User: What surface does this minibinder cover on fatty acid-binding protein 1 from Manduca sexta?

Target: MAYLGKVYKFDREENFDGFLKSIGLSEEQVQKYLQYKPSSQLVKEGDKYKYISVSSDGTKETVFESGVETDDVVQGGLPIKTTYTVDGNTVTQVVNSAQGSATFKREYNGDELKVTITSSEWDGVAYRYYKA

Starting binder: MSSEERRREFQRLFRRLQEAIDRRGGGGFFLTELQFFFFILLLGRMANINVDDEEEFERYSEIIERILRELQ

Computed backbone of the complex, before any changes:
């Protein structure tokens, strides 16, 4: 799998501002939230994978096994359940929580990573693009 | 506390949260896209909170206060 070990840096997004506006954020607030521009890397560790995310605030590493649901915690101490499924050049992450569900479909194609984001709580679809 | 009072109190807390995030540059609070997206879902729930539901009001008020402490 050619994408393993490559570092993908945030490039651009489509329609994520639509999601931010849908919850009532001002245009000024929307622009500030859109400054979130991480990089990501997926590596294989034996029979497991490690997803590495780097942002201006630091680094988060998540170890997972394909198809196995795990527990995690987000801001405010809120619990979530997440499952990553690796299928060729597509890594799909499904997340469930009391605040709703979301799907992050990561499609790796050479030096490009396309992340498609959908949610139970929003009728739209957002895209975030990364380049290696 | 009446529903009107709960609405005013929650609007005050929500404004404090937004100001605290804004001080960090908005995008500087998140380590992962998961955290980023789910925080936005959380904001959506807060923006549309049902203050007639006292349990929901108390739950999300406490969540805001936890996040404010995390930002310190």
């Amino acid at each position: 799998m050619a994408y393993l070990g490559k570092v993908y840096k945030f490039d651009r997004e489509e329609n994520f501002d639509g999601f931010l506006k849908s919850i009532g954020l001002s245009e000024e607030q929307v622009q500030k939230y859109l400054q979130y521009k991480p990089s990501s890397q997926l590596v294989k560790e034996g029979d497991k994978y490690k997803y590495i995310s780097v942002s201006s605030d630091g680094t988060k590493e998540t170890v997972f096994e394909s198809g196995v649901e795990t527990d995690d915690v987000v801001q405010g101490g809120l619990p979530i359940k997440t499952t990553y499924t690796v299928d060729g050049n597509t890594v799909t992450q499904v997340v469930n929580s009391a605040q709703g569900s979301a799907t992050f479909k990561r499609e790796y194609n050479g030096d490009e990573l396309k992340v498609t984001i959908t949610s139970s709580e929003w009728d739209g679809v957002a895209y975030r693009y990364y380049k290696a | 506390m009446s529903s009107e009072e709960r609405r005013r109190e929650f609007q005050r807390l929500f404004r404090r949260l937004q100001e605290a995030i804004d001080r960090r540059g908005g995008g500087g609070f998140f380590l992962t896209e998961l955290q980023f997206f789910f925080f936005i879902l959380l904001l959506g729930r807060m923006a549309n909170i049902n203050v007639d539901d006292e349990e929901e009001f108390e739950r999300y008020s406490e969540i805001i206060e936890r996040i404010l402490r995390e930002l310190q």

Advisor: It covers a largely hydrophobic pocket between the target's helices and strands, lined by F16, F19, V95 and F104 but also holding R106 and R128. The binder's helix 2 sits inside, the preceding loop follows target S53 to K60, and helices 1 and 3 meet the rim. All structures and binding effects here are predictions, not measurements, and may be mistaken.

User: What does N48R in helix 2 do?

Advisor: Predicted binding is about the same. Asparagine has no steady partner and arginine only grazes target I23, so the starting design remains the running best.

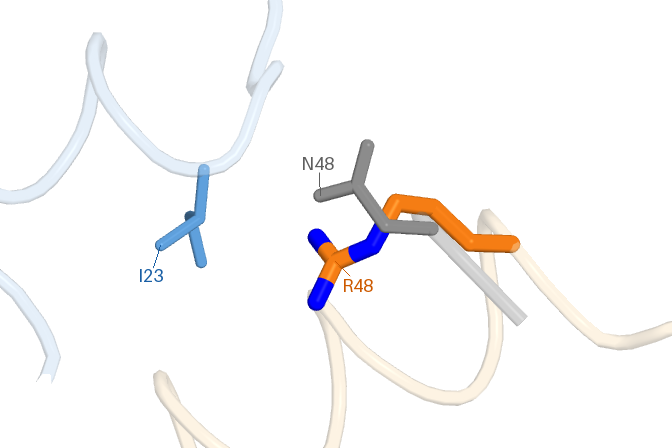
N48R beside target I23, with the old side chain gray, the new one orange and target residues blue. The close-ups each come from a single predicted structure, whose polar contacts are dashed; the description keeps to bonds found in a majority of the models.

User: And F30L in the loop?

Advisor: The modelled interface improves, making this the running best. Leucine trades target Y33 for Q75, keeps the Y36 contact and the backbone hydrogen bond to S55, and adds a backbone bond to Y36. A smaller side chain may let the loop settle closer.

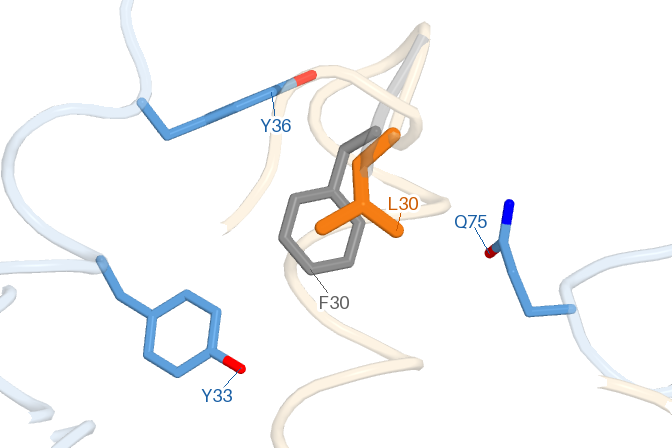
F30L with target Y33, Y36 and Q75.

User: What about Q18E, G27V, Q35E and I40V together?

Advisor: This is expected to be a stronger binder, and all four edits carry forward. In helix 1, binder E18 turns a faint touch on target Q29 into a hydrogen bond. In the loop, valine rests against target Y33 and Y36, where glycine offered little. In helix 2, binder E35 keeps target Q75 and adds a salt bridge to K60, while the shorter V40 retains target L20 and Y33 but loses F19 and I23. Charge pairing and loop packing may both help, though no edit is isolated.

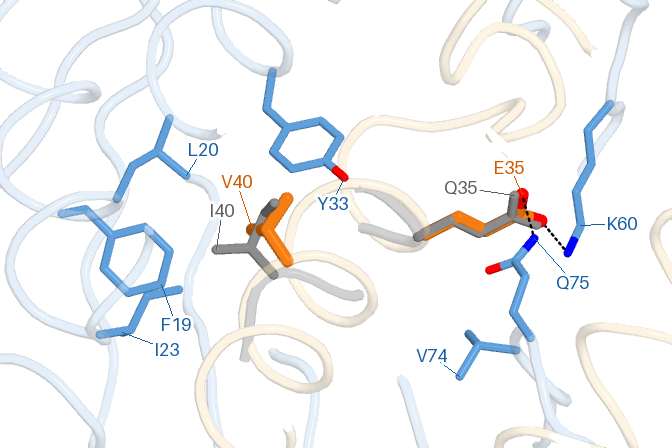
I40V and Q35E with target F19, L20, I23, Y33, K60 and Q75.

User: How does G28H in the loop fare?

Advisor: It is predicted to bind worse and is dropped. Histidine keeps the bond to target S55 but replaces a backbone hydrogen bond to D57 with simple contact. The loop may need glycine's flexibility here.

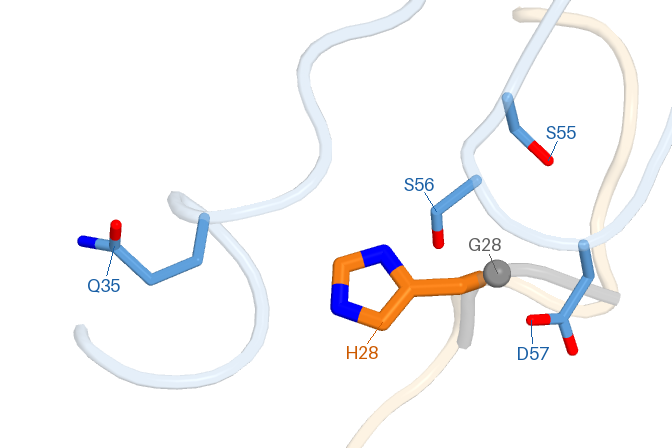
G28H with target Q35, S55, S56 and D57.

User: And L31M, further along?

Advisor: It ties in silico, so leucine stays. Methionine adds target D57 and T59 to leucine's S53, G58 and K60, but contacts slip elsewhere, perhaps cancelling the gain.

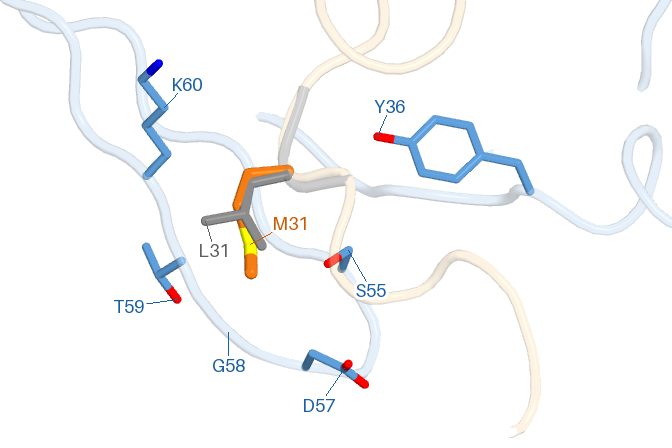
L31M with target D57, G58, T59 and K60.

User: What happens with R24N in helix 1?

Advisor: Expected binding hardly changes, and arginine remains. A hydrogen bond replaces the salt bridge to target D57, suggesting that a neutral polar partner suffices.

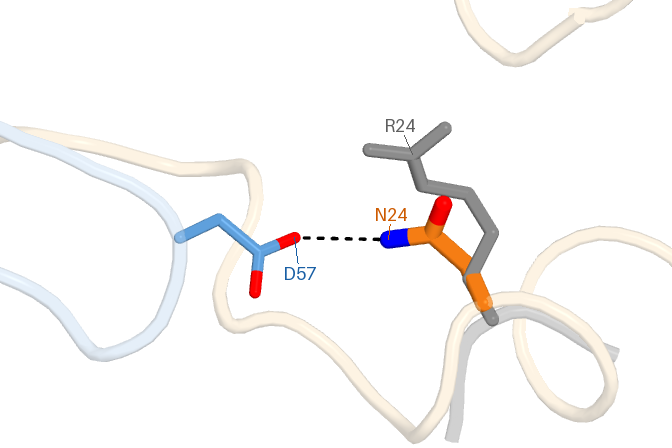
R24N with target D57.

User: And R66N in helix 3?

Advisor: The modelled interface holds level, and the edit is not kept. Both residues touch target G76 and hydrogen-bond to its backbone, which requires no charge.

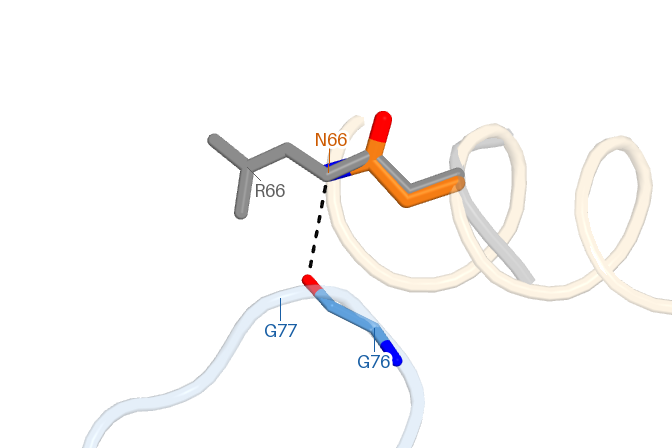
R66N with target G76 and G77.

User: What does T32F do in the loop?

Advisor: It is predicted to bind about equally well, so threonine stays. The ring keeps threonine's partners and also reaches target Y51, E61 and T62, but binder L30 loses its bond to target S55. A wider footprint may come at a neighbor's expense.

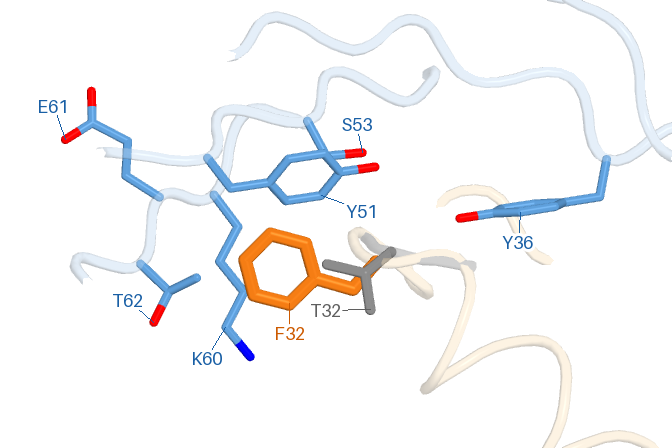
T32F with target Y51, S53, K60, E61 and T62.

User: And V27L in the same loop?

Advisor: This step is neutral in silico and is set aside. Leucine touches target Y33 but loses valine's contact with Y36, so the extra carbon brings no wider coverage.

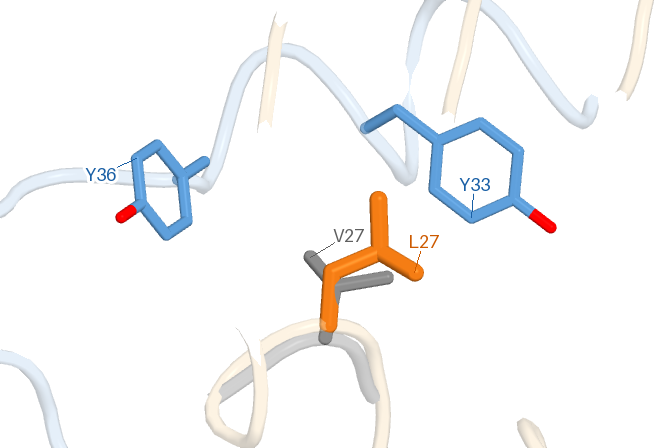
V27L with target Y33 and Y36.

User: How about L43M in helix 2?

Advisor: Predicted binding is similar, and leucine remains. It lies against target Y33, whereas methionine only brushes Y33 and L25, so that contact seems to matter little.

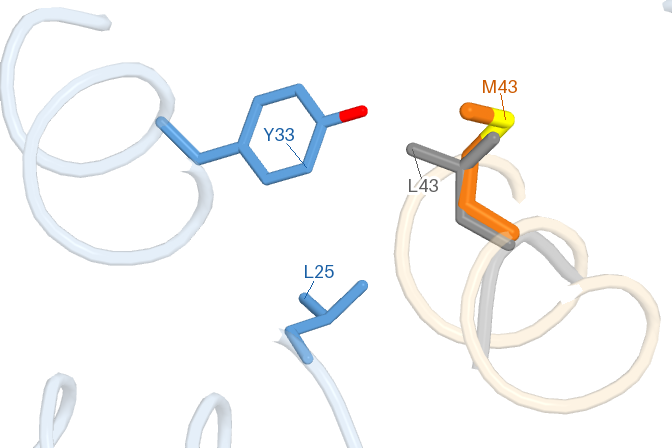
L43M with target L25 and Y33.

User: And I67M in helix 3?

Advisor: The modelled interface neither improves nor deteriorates, so isoleucine stays. Either hydrophobic side chain covers target Q75 and G76.

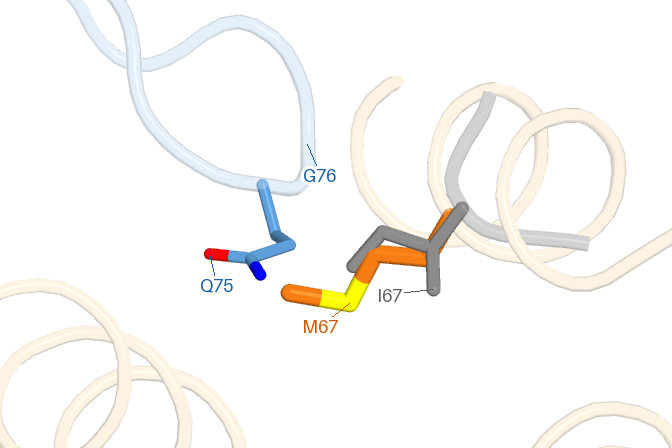
I67M with target Q75 and G76.

User: What comes of E33D, at the start of helix 2?

Advisor: It matches the running best in silico without replacing it. Glutamate pairs with target R106 and R128 and hydrogen-bonds to Y130. The shorter aspartate keeps only the R106 bridge and contact with F104, which apparently suffices.

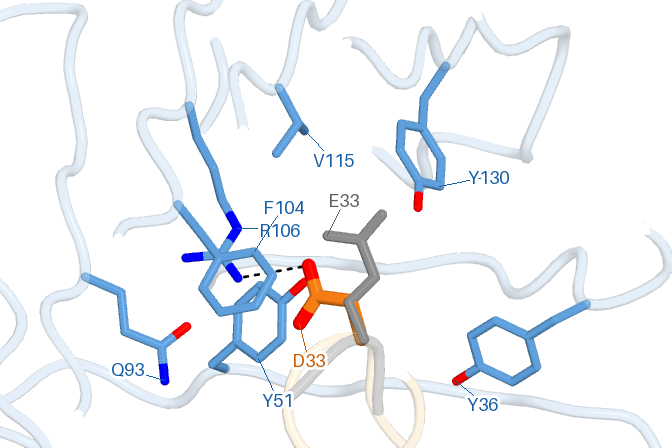
E33D with target F104, R106 and Y130.

User: What about E18L, L30P, L34P and R66N in one step?

Advisor: The combination slightly underperforms in silico and is dropped. Binder L18 cannot hydrogen-bond to target Q29, and binder P30 loses the backbone bonds to target Y36 and S55. In helix 2, position 34 shifts from target I80 and V95 to Q93 and F104, while binder N66 still holds target G76. Proline's rigidity and missing amide hydrogen could be responsible, but neither proline is tested alone.

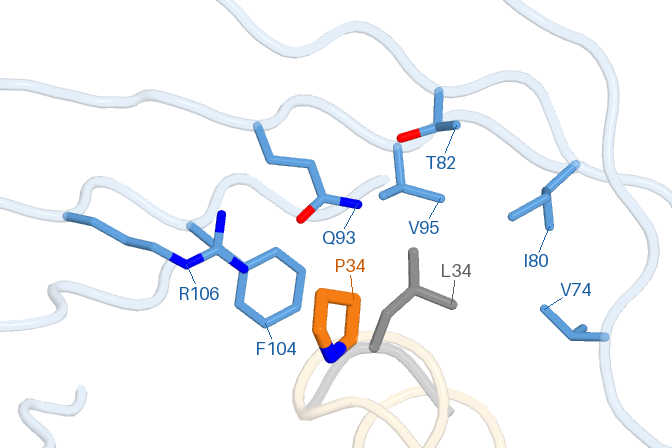
L34P with target I80, Q93, V95 and F104.

User: And G28H, L31Q, F36M and G44Y?

Advisor: This is expected to be a far weaker binder, so none is kept. Histidine again loses the backbone bond to target D57, while glutamine adds bonds to Y36 and T59. In helix 2, methionine gives up target Y33, and tyrosine puts a large ring against I23, which glycine scarcely reached. G28H is unfavorable alone, but the contacts do not explain the larger drop.

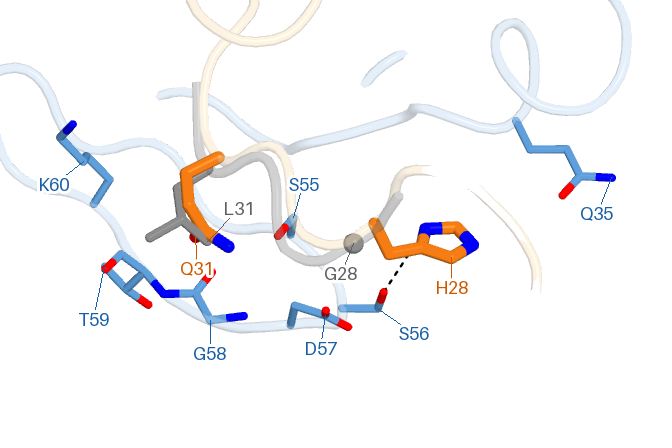
L31Q and G28H with target Q35 and S55 through K60.

User: How do E33Y, F37M, F38M and R59W fare together?

Advisor: Predicted binding is roughly unchanged, and the running best stands. Tyrosine loses the salt bridges but hydrogen-bonds to target R128 and Y130. Binder M37 loses target F16, I117 and S119, binder M38 trades target A102 for V74 and I80, and the tryptophan in helix 3 newly reaches target L78. Gains may be masking losses.

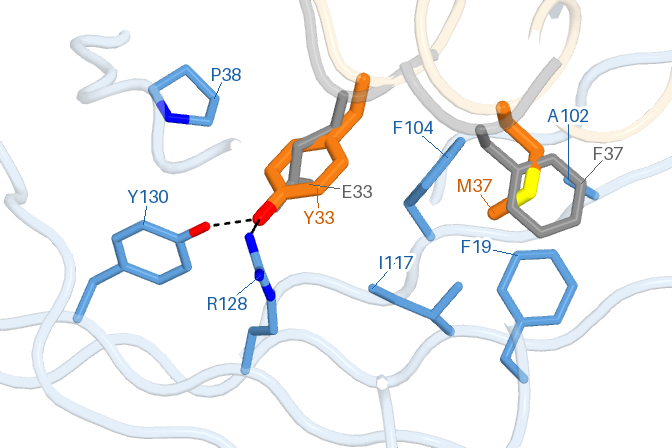
E33Y and F37M with target F19, F104, I117, R128 and Y130.

User: And F38V alone, in helix 2?

Advisor: The modelled interface deteriorates slightly, so phenylalanine stays. Valine meets target V74 and I80 instead of V95 and A102, and is probably too short to fill the ring's space.

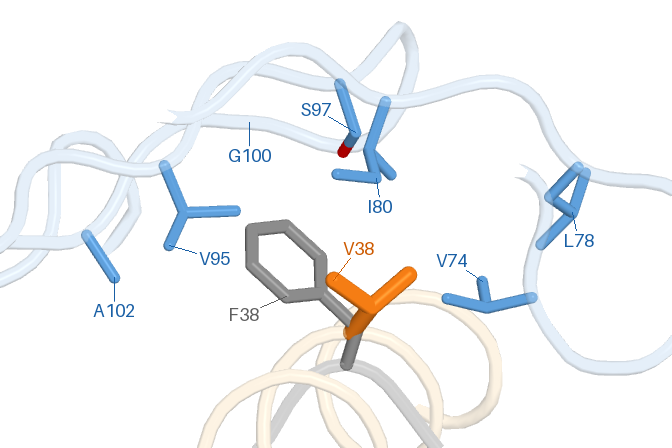
F38V with target V74, I80, V95 and A102.

User: What does N48A do?

Advisor: It makes little difference in silico and is not adopted. In the running best, asparagine hydrogen-bonds to the backbone of target I23. Alanine has no lasting contact, so that bond looks dispensable.

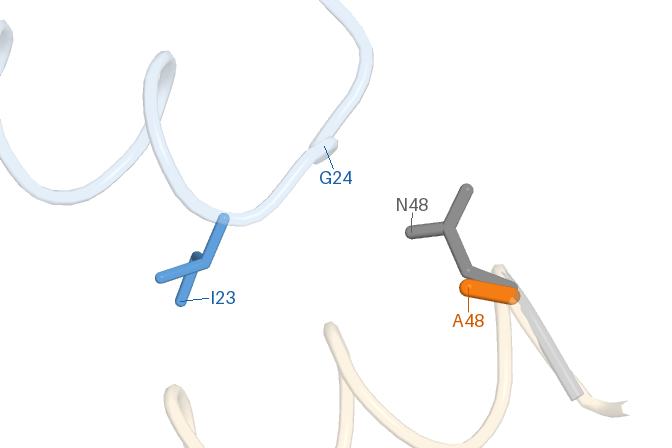
N48A with target I23 and G24.

User: And E33M?

Advisor: It is predicted to bind worse, so glutamate remains. Methionine lies against target Y36, F104, I117 and R128, but forfeits the salt bridges and the Y130 hydrogen bond. Since aspartate is tolerated, as is tyrosine among other edits, the target's arginines seem to need a polar partner.

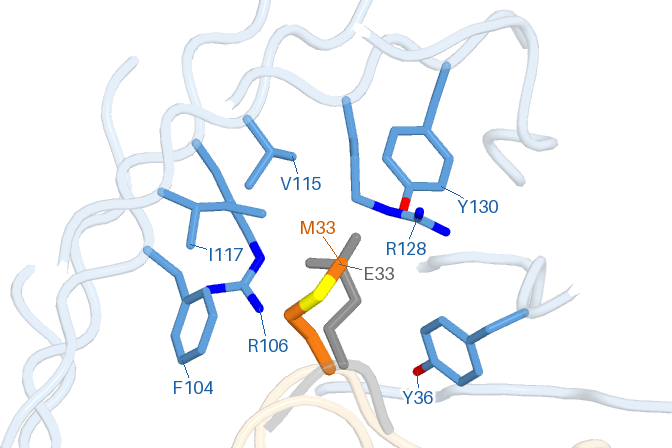
E33M with target Y36, F104, R106, R128 and Y130.

User: How about F36H in helix 2?

Advisor: It slightly outperforms the running best in silico and takes its place. Histidine still touches target F16 and Y36, and swaps packing against Y33 for a hydrogen bond to that residue's backbone. A ring with a polar edge may suit this spot.

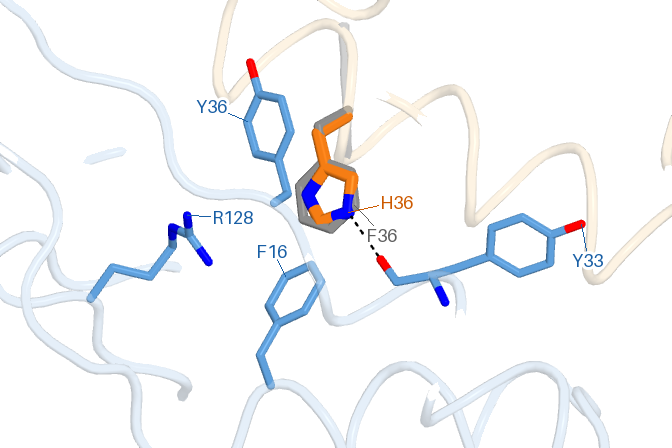
F36H with target F16, Y33 and Y36.

User: Which design is best overall?

Advisor: The one carrying Q18E, G27V, F30L, Q35E, F36H and I40V. It is predicted to bind far better than the start, with a confidently modelled interface.

Final binder: MSSEERRREFQRLFRRLEEAIDRRGGVGFLLTELEHFFFVLLLGRMANINVDDEEEFERYSEIIERILRELQ

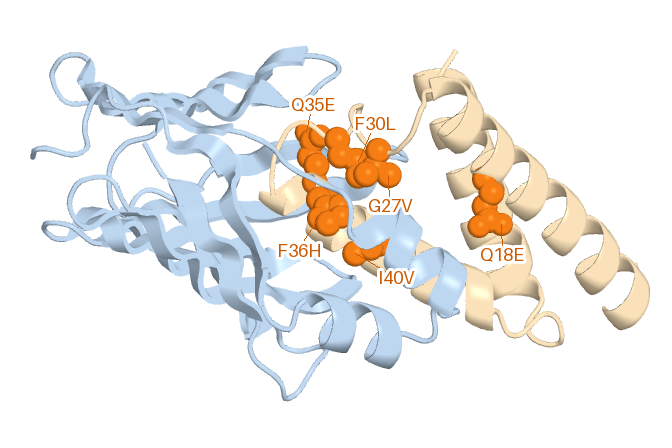
The final complex, with the target pale blue, the binder pale orange and side chains that differ from the start as orange spheres.

User: So what does this target want from a binder?

Advisor: The predictions favor a hydrophobic helix with a few well-placed polar groups. Binder L34, F37, F38, V40 and L41 fill the pocket, with a large side chain preferred at 38. Position 33 needs a polar partner for target R106 or R128, and histidine at 36 combines ring packing with a hydrogen bond. Binder E18 and E35 pair with target Q29 and K60, though they are favored only as part of a group with V27 and V40.

In the binder's loop, the predictions favor glycine at 28 and leucine at 30, supporting backbone bonds to target Y36, S55 and D57. Binder positions 24, 43, 48, 66 and 67 tolerate the substitutions tried but gain nothing from them. The things to avoid are bulk at 28, a nonpolar side chain at 33, a small one at 38 and, less certainly, prolines at 30 and 34.